The nanobody covered a largely helical surface of the bacterial flagellar export chaperone FliS, where nonpolar side chains lay beside acidic residues and flanking loops. All structures and binding changes described here were computed, not measured in the lab.

Target sequence: MKQPGPQYLKTMVETASPVRNIVALYEKCLLHLTSARKSLAAGEIACKAESLRKAMDILFYLDKALDGAEPEAAQPLHASYQMILAQLSVANSENSPEALGLAEKWLAGLLEAWQGIAPDGKKTGPGGKYP

Starting binder sequence: QLQLVESGGGLVQPGGSLRLSCEASGFTVSAFIMGWYRQAPGKQRELVAFIFGSGLTYYADSVKGRFTISRDNAKNTVYLQMNSLRPEDTAIYYCAATGVRLGTLNAYWGKGTPVTVSS

Folding the sequences together gives this model.
């Protein structure tokens, strides 16, 4: 069974807690980047490209999902996703571990921000914060 | 309950500097994506800079190298140091806290602080 496109990712998000679903997508994206880094280091260029494609598919879905959010609230995430996608494109076309590393750093920073406001990882003060 | 209060705006000459402050109450600034936005007359509000809880920062191309965002967790305050100001930086500057609430992305806004750079 081949991996489904955007509809599979949309269904996954819609059937679970939106915050935990987004965290799961970030974590899955980072796993694909780890696989890409290992493949790149081993000279396995086709495997590297496939891992990067899977990571980019997740980021495209996440960026598209921002269309449903208030545009101004989405701007930091949109800018971040576009930055990461640009680095992954360079990593893929140039086999660049440096570009891949930058993408990993940005994505990890985003994951930390989400985990700081997830229901079980409260780092915020009282009132008005996410679960 | 959640409040963001901006200060430090004013009138400044081109080439000058200002430091904007955003004091937060009702939440911890390190738990949100904290950002500065600006709205020039007749234009849409645009993102200027943001800082993640991890300390990672982003700057719009138009301000990169001139503006610096920073955070003081002890004072629960975010700053925007604006150097080499230009007339096109004239705008109302807003502090914002971005995060996920009840499963959706939300932004919480300050009332804004005006900055005028006269040529």
């Amino acid at each position: 069974m081949k991996q489904p496109g955007p509809q599979y990712l949309k269904t996954m998000v819609e059937t679970a807690s939106p915050v935990r679903n987004i965290v799961a997508l970030y974590e899955k994206c980072l796993l694909h980047l780890t696989s890409a880094r290992k493949s790149l280091a081993a000279g396995e260029i086709a495997c590297k490209a496939e891992s990067l494609r899977k990571a980019m598919d997740i980021l495209f879905y996440l960026d598209k999902a921002l269309d449903g959010a208030e545009p101004e609230a989405a701007q930091p995430l949109h800018a971040s996703y576009q930055m990461i996608l640009a680095q992954l494109s360079v990593a893929n076309s140039e086999n660049s571990p440096e570009a891949l590393g930058l993408a990993e750093k940005w994505l990890a920073g985003l994951l930390e921000a989400w985990q700081g406001i997830a229901p079980d990882g409260k780092k915020t003060g009282p009132g008005g914060k996410y679960p | 309950q959640l409040q963001l209060v901006e200060s430090g705006g004013g009138l400044v000459q081109p080439g000058g500097s200002l430091r904007l402050s955003c004091e937060a109450s009702g939440f911890t600034v390190s738990a949100f994506i904290m950002g500065w936005y600006r709205q020039a007359p007749g234009k849409q509000r645009e993102l200027v800079a943001f800082i993640f809880g991890s300390g990672l920062t982003y700057y719009a191309d138009s301000v990169k190298g001139r503006f610096t965002i920073s955070r003081d967790n002890a004072k629960n305050t975010v700053y925007l140091q604006m150097n080499s100001l230009r007339p096109e930086d004239t705008a109302i500057y807003y502090c914002a806290a971005t995060g996920v609430r009840l499963g959706t992305l939300n932004a919480y806004w300050g009332k804004g602080t005006p900055v005028t750079v006269s040529s």

At the start, the binder's framework engaged target Glu72 and Gln75, and CDR1 touched target Ala113. CDR2 lay across a patch including target Pro76, Ala79, Trp106 and Leu110, while CDR3 reached target Ala73, Leu77 and Trp114. Each design was made by swapping binder residues in the working design, the best one so far, and was compared with it.

The first design combined p.Gly99Leu and p.Thr104Val, and predicted affinity stayed about the same. Neither new CDR3 side chain found a lasting partner, and of the old residues only Gly99 had grazed the target, at Ile117. The binder moved, giving up contacts with target Met83 and Val19. The swaps were not kept.

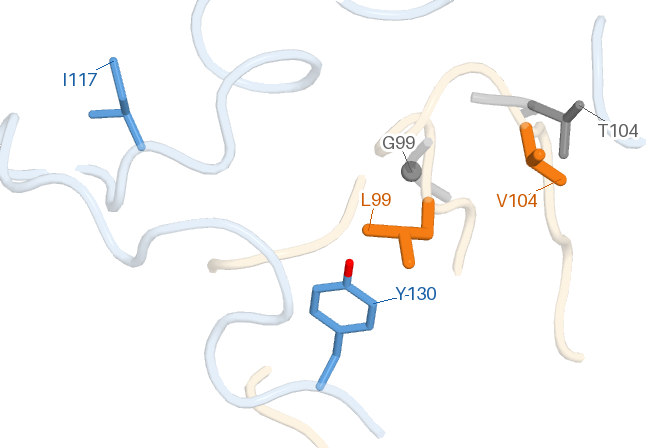
Swaps p.Gly99Leu and p.Thr104Val near target Ile117 and Tyr130, with old side chains gray, new ones orange and target residues blue. Only one of the repeated predictions is pictured each time, with dashes for its possible hydrogen bonds; the text counts only contacts that most of the models share.

With p.Gly26Gln and p.Val100Trp, predicted affinity was again little changed, and the start remained the working design. Position 26 in CDR1 stayed off the target. In CDR3, tryptophan preserved valine's contacts with target Val19 and Trp114 but exchanged target Ile117 for Ile22, apparently an even trade of nonpolar surface.

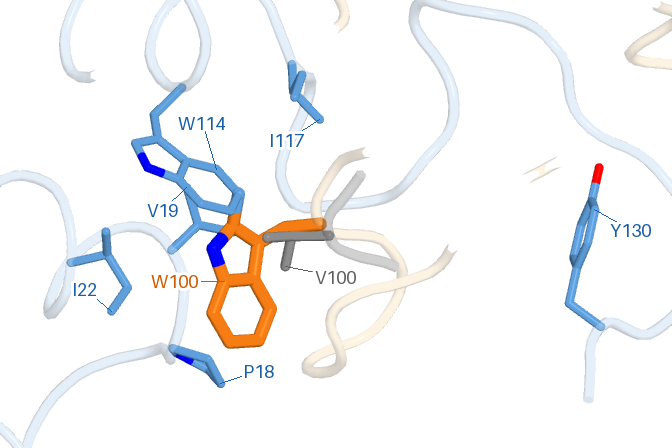
Swap p.Val100Trp among target Val19, Ile22, Trp114 and Ile117.

The single swap p.Ala31Arg increased predicted affinity. Alanine in CDR1 had only brushed target Ala113, Gly116 and Ile117, whereas arginine hydrogen-bonded to the Gly116 backbone. Its length and hydrogen-bond donors probably suited this helix end. The binder also resettled, moving its Ile33 from target Ala113 to Pro76. This became the working design.

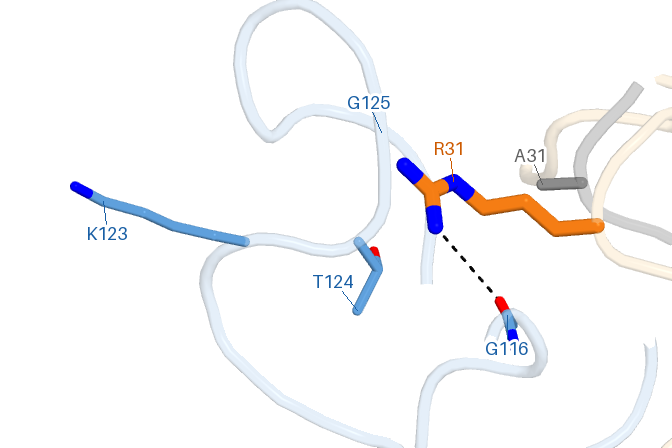
Swap p.Ala31Arg with target Gly116, Lys123, Thr124 and Gly125.

Pairing p.Gly26Met with p.Tyr58Leu decreased predicted affinity, so neither was retained. Gly26 had been in marginal contact with target Tyr130, and methionine had no stable partner. In CDR2, leucine met target Ala79, Met83 and Trp106 just as tyrosine had. The contacts did not explain the loss, although a flat ring may fit that patch better.

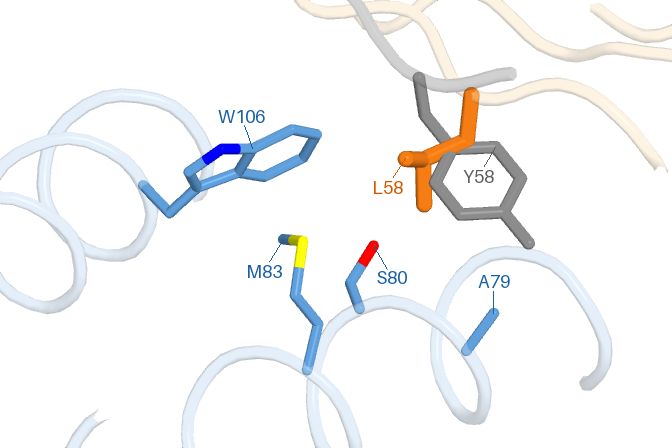
Swap p.Tyr58Leu facing target Ala79, Ser80, Met83 and Trp106.

The design carrying p.Tyr58Phe and p.Asn106Ser scored far above the working design and replaced it. Without the hydroxyl, the ring at 58 still rested on target Ala79 and Trp106 but left Met83. In CDR3, Ser106 lay against target Glu70, where asparagine had only skimmed target Ala73. Binder Arg31 and Phe32 also closed on target Ala118, with Arg31 forming a main-chain hydrogen bond. The smaller side chains may have allowed closer seating, but their effects could not be separated.

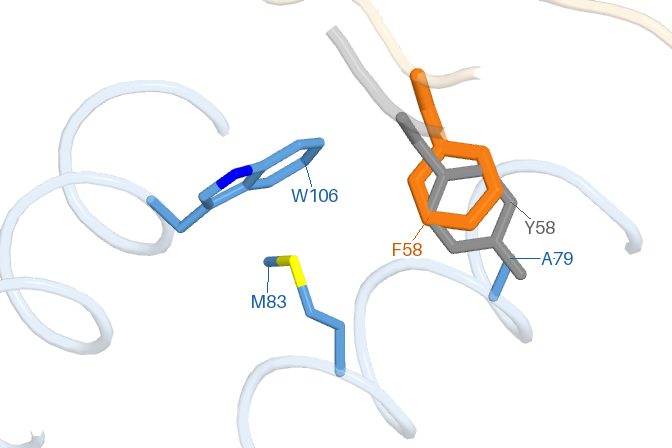
Swap p.Tyr58Phe beside target Ala79, Met83 and Trp106.

The CDR3 swaps p.Leu102Gln and p.Thr104Ile were together expected to hurt binding and were dropped. The backbone at 102 lost its hydrogen bond to target Asp120. Isoleucine, which lacks threonine's hydroxyl, did not keep the bond to the backbone of target Gly68. CDR1 also loosened at target Ala118, and new contacts with target Glu72 and Val19 apparently did not compensate.

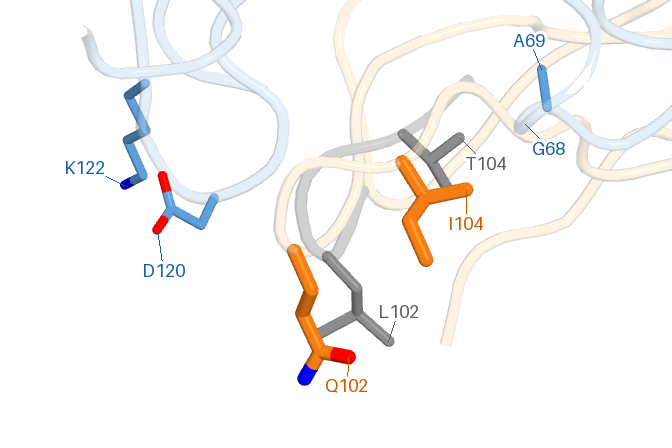
Swaps p.Leu102Gln and p.Thr104Ile with target Gly68, Ala69, Asp120 and Lys122.

Combining p.Ser54Gly, p.Phe58Tyr and p.Val100Leu lowered predicted affinity, and the working design stood. In CDR2, Ser54 had hydrogen-bonded to the backbone of target Gly109 and nestled against Glu112 and Ala113, while glycine made only glancing contacts. Tyr58 traded target Trp106 for Met83, and Leu100 gained target Val19 and Ile22 but lost Asp120. The binder shifted and released target Ala118. No single swap could be blamed.

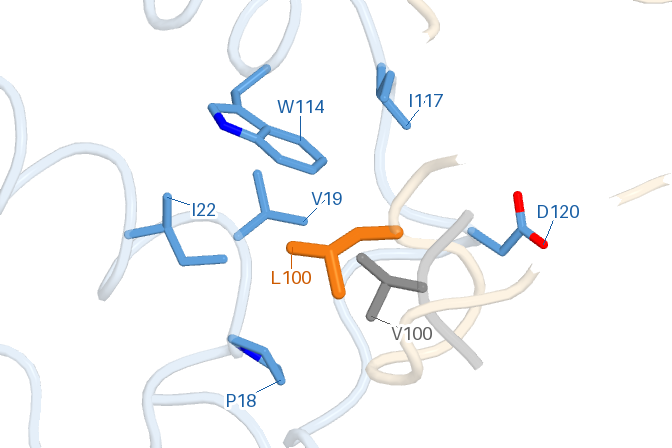
Swap p.Val100Leu amid target Val19, Ile22, Trp114 and Asp120.

On its own, p.Phe52Tyr scored below the working design and was set aside. The CDR2 ring stayed against target Leu77, Leu110 and Ala113, and tyrosine added hydrogen bonds to target Ser80 and the Pro76 backbone. However, binder Arg31, Phe58 and Val100 lost packing against target Ala118, Trp106 and Asp120, respectively. Accommodating the hydroxyl in this setting may have cost more than its bonds returned.

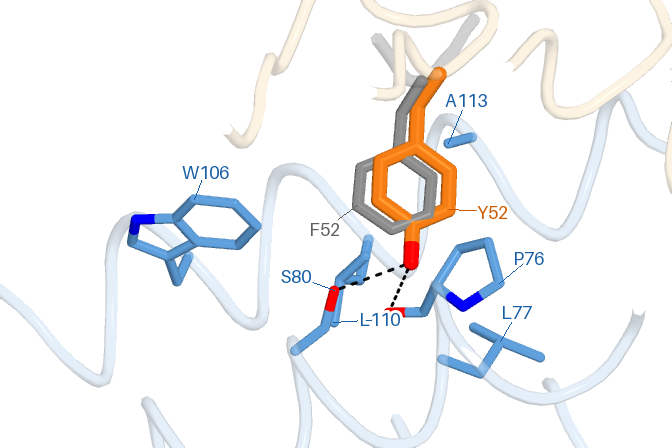
Swap p.Phe52Tyr among target Pro76, Leu77, Ser80, Leu110 and Ala113.

Introducing p.Ile33Pro in CDR1 caused a large decrease in predicted affinity, so isoleucine stayed. It had covered target Pro76 and Leu77, whereas proline merely grazed target Ile117 in a repositioned complex that lacked the CDR1 contacts with target Ala118. Proline is shorter, restricts the backbone and has no amide hydrogen, so it probably disturbed both packing and local shape.

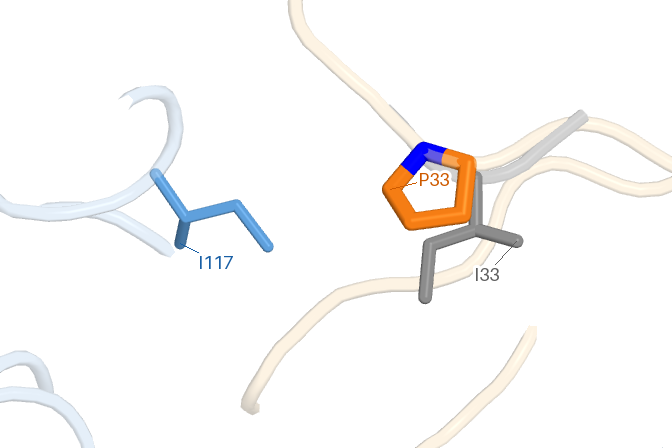
Swap p.Ile33Pro near target Ile117, with the old binder overlaid on the new pose.

With p.Leu102Pro and p.Leu105Gly, the design scored far below the working design and was discarded. Pro102 reached target Ile22 and Trp114 but lost the backbone hydrogen bond to Asp120, consistent with proline's inability to donate one. Gly105 kept the main-chain bond to target Glu70 but had no side chain to replace leucine against Ala69 and Leu77. The binder moved and lost its hold on target Ala118, perhaps because CDR3 changed shape.

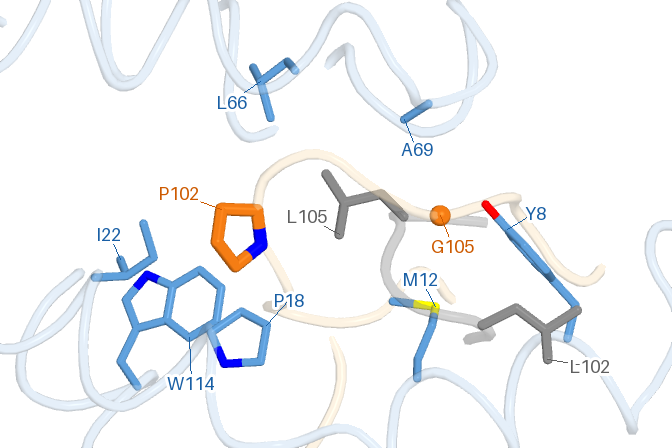
Swaps p.Leu102Pro and p.Leu105Gly near target Ile22, Ala69 and Trp114, with the old binder superimposed on the new pose.

The swap p.Thr57Val left predicted affinity essentially unchanged and was not adopted. These similarly sized residues both sat at the fringe of target Trp106, suggesting that the hydroxyl at this CDR2 position contributed little.

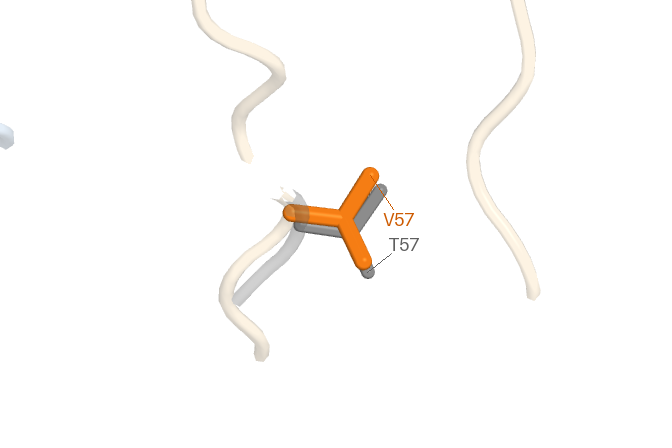
Swap p.Thr57Val, with no target residue near enough to be drawn.

Together, p.Phe50Val, p.Phe52Tyr and p.Ser106Gly increased predicted affinity and were carried forward. Val50 maintained contact with target Pro76. Tyr52 again bonded to target Ser80 and the Pro76 backbone, and now added Pro76 to the ring's packing partners. Gly106 largely withdrew from target Glu70, which formed a salt bridge with binder Arg101. Since Tyr52 alone had been unfavorable, its companions evidently mattered. The smaller Val50 may have made room for it, or Gly106 may have let CDR3 adjust.

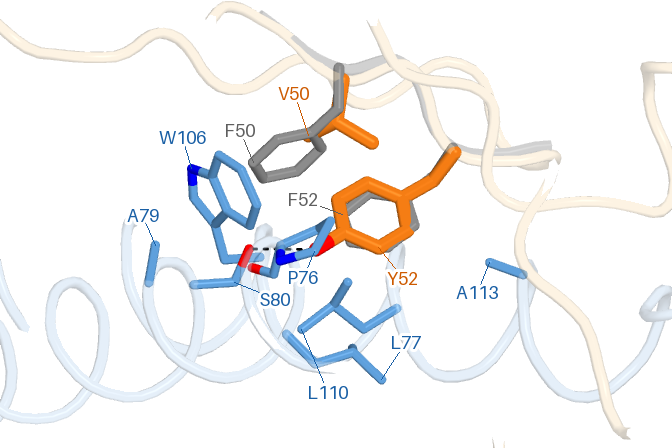
Swaps p.Phe50Val and p.Phe52Tyr facing target Pro76, Leu77, Ser80 and Leu110.

The design with p.Leu102Arg and p.Tyr108Gln scored about level with the working design, which was retained. Arg102 preserved the backbone bond to target Asp120 and the contact with Lys122, although it brought like charges together. Gln108 lost tyrosine's contact with target Tyr130, and the salt bridge from binder Arg101 disappeared. These interactions may have been worth little.

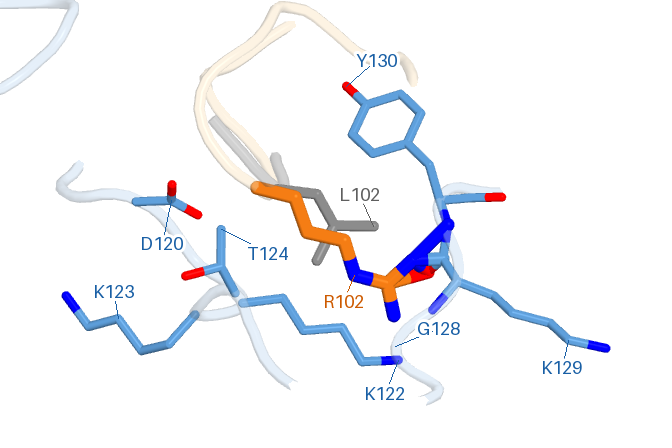
Swap p.Leu102Arg beside target Asp120, Lys122 and Tyr130.

After p.Thr28Val and p.Phe58Leu, predicted affinity decreased sharply, and the pair was rejected. Neither residue at CDR1 position 28 engaged the target. Leu58 kept target Ala79 and Trp106 and exchanged Ser80 for Met83. The binder also shifted, parting its Ile33 from target Leu77 and its Ser54 from target Glu112 and Ala113. Loss of the ring was the likelier cause, though it was not tested alone.

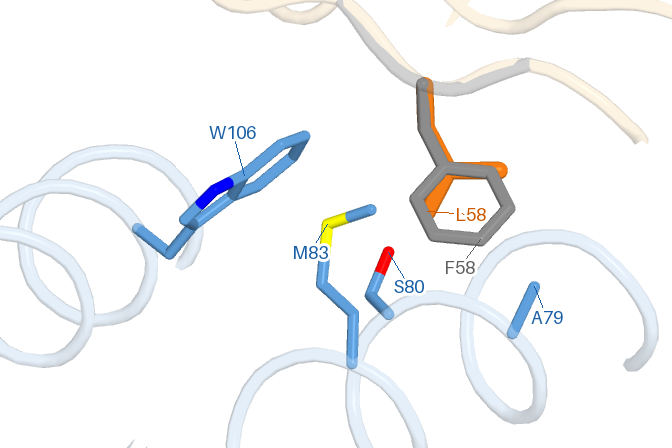
Swap p.Phe58Leu with target Ala79, Ser80, Met83 and Trp106, the old binder overlaid on the new pose.

The CDR3 combination p.Leu105Phe, p.Gly106Leu and p.Tyr108Arg was expected to hurt binding greatly and was not kept. Previously, Leu105 had contacted target Glu70 and Trp114, Gly106 had skirted target Glu70 and Ala73, and Tyr108 had leaned on target Tyr130. The variant could not be placed reliably on FliS, so its contacts were unknown, and crowding at 105 and 106 remained a conjecture.

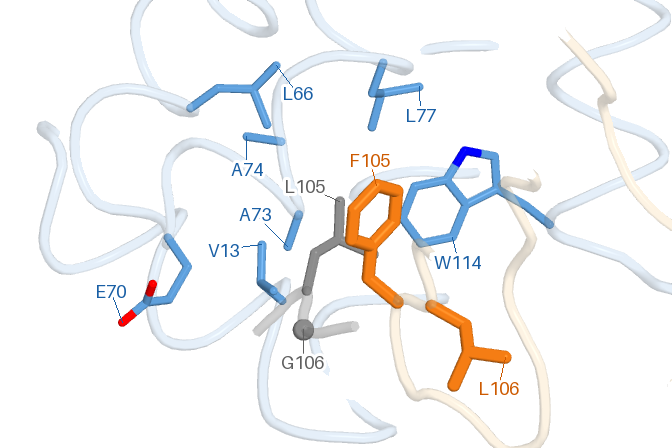
Swaps p.Leu105Phe and p.Gly106Leu with target Glu70, Ala73, Leu77 and Trp114.

By itself, p.Ser54Met scored far below the working design, so serine stayed. Its hydrogen bond and close fit against target Gly109, Glu112 and Ala113 gave way to a faint contact with Glu112. Methionine was probably too long to sit so near the helix. The binder was displaced, and CDR1 lost its bonds to target Gly116 and Ala118.

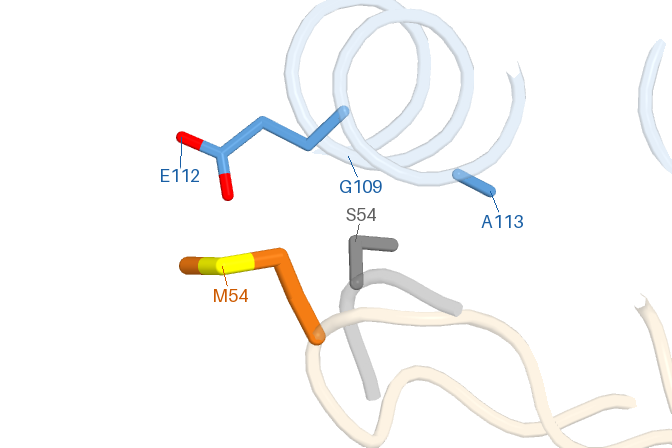
Swap p.Ser54Met next to target Gly109, Glu112 and Ala113.

The swaps p.Phe27Leu, p.Phe58Thr and p.Gly103Asp greatly decreased predicted affinity. Leu27 lost a slight CDR1 contact with target Pro131, and Thr58 no longer reached target Ala79, Ser80 or Trp106. Asp103 gave up glycine's backbone bond to target Asp120, possibly through charge repulsion, and only brushed target Pro18. The binder moved and again released target Ala118. Any of the swaps could have contributed.

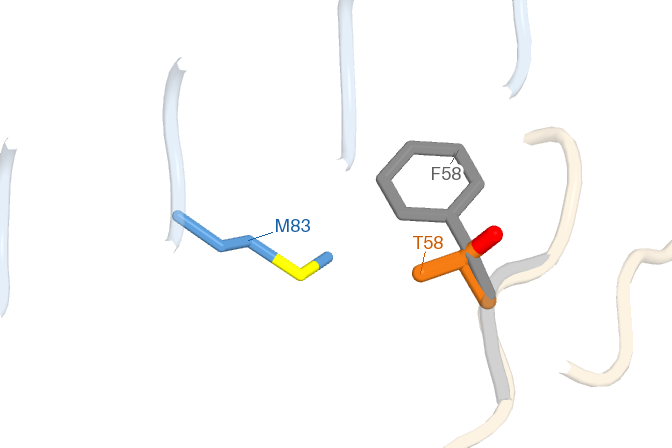
Swap p.Phe58Thr near target Met83, with the old binder superimposed on the new pose.

The best design overall differed from the start by p.Ala31Arg, p.Phe50Val, p.Phe52Tyr, p.Tyr58Phe and p.Asn106Gly. Its predicted affinity was far higher, and its interface was modelled with confidence.

Final binder sequence: QLQLVESGGGLVQPGGSLRLSCEASGFTVSRFIMGWYRQAPGKQRELVAVIYGSGLTFYADSVKGRFTISRDNAKNTVYLQMNSLRPEDTAIYYCAATGVRLGTLGAYWGKGTPVTVSS

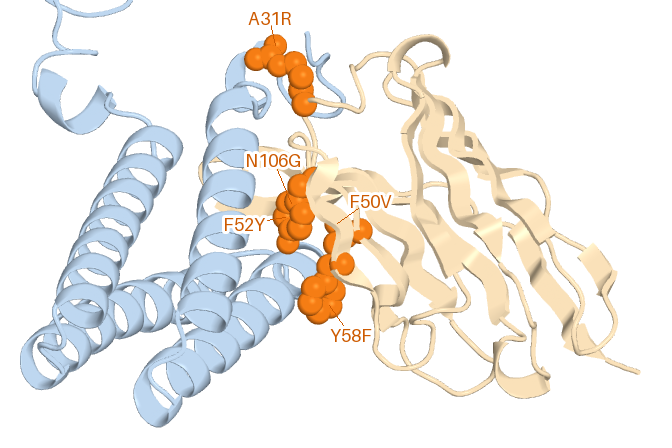
The final complex, with FliS pale blue, the binder pale orange and side chains that differ from the start as orange spheres.

The predictions favored a closely fitted, mostly nonpolar center. Binder Ile33 covered target Pro76 and Leu77, and a small hydrogen-bonding serine at 54 sat against the helix at target Gly109. An aromatic ring at 58, preferably phenylalanine, appeared to suit target Ala79 and Trp106, although that position never changed alone. Tyr52, bonded to target Ser80, was favored only in the company of Val50 and Gly106.

Around this center, the favored designs made polar contacts. Binder Arg31 engaged the target backbone at Gly116 and Ala118. CDR3 bonded to target Asp120 through its backbone at 102 and 103, and to target Gly68 through Thr104, while its Leu105 bridged target Glu70 and Trp114. Framework Tyr37, Arg45 and Leu47 held target Glu72 and Gln75 but were never varied. Extra bulk at binder positions 99 and 100 brought no evident gain. The predictions argued against proline at 33 and methionine at 54, and against combinations that removed the ring at 58, broke the CDR3 hydrogen bonds or enlarged both 105 and 106.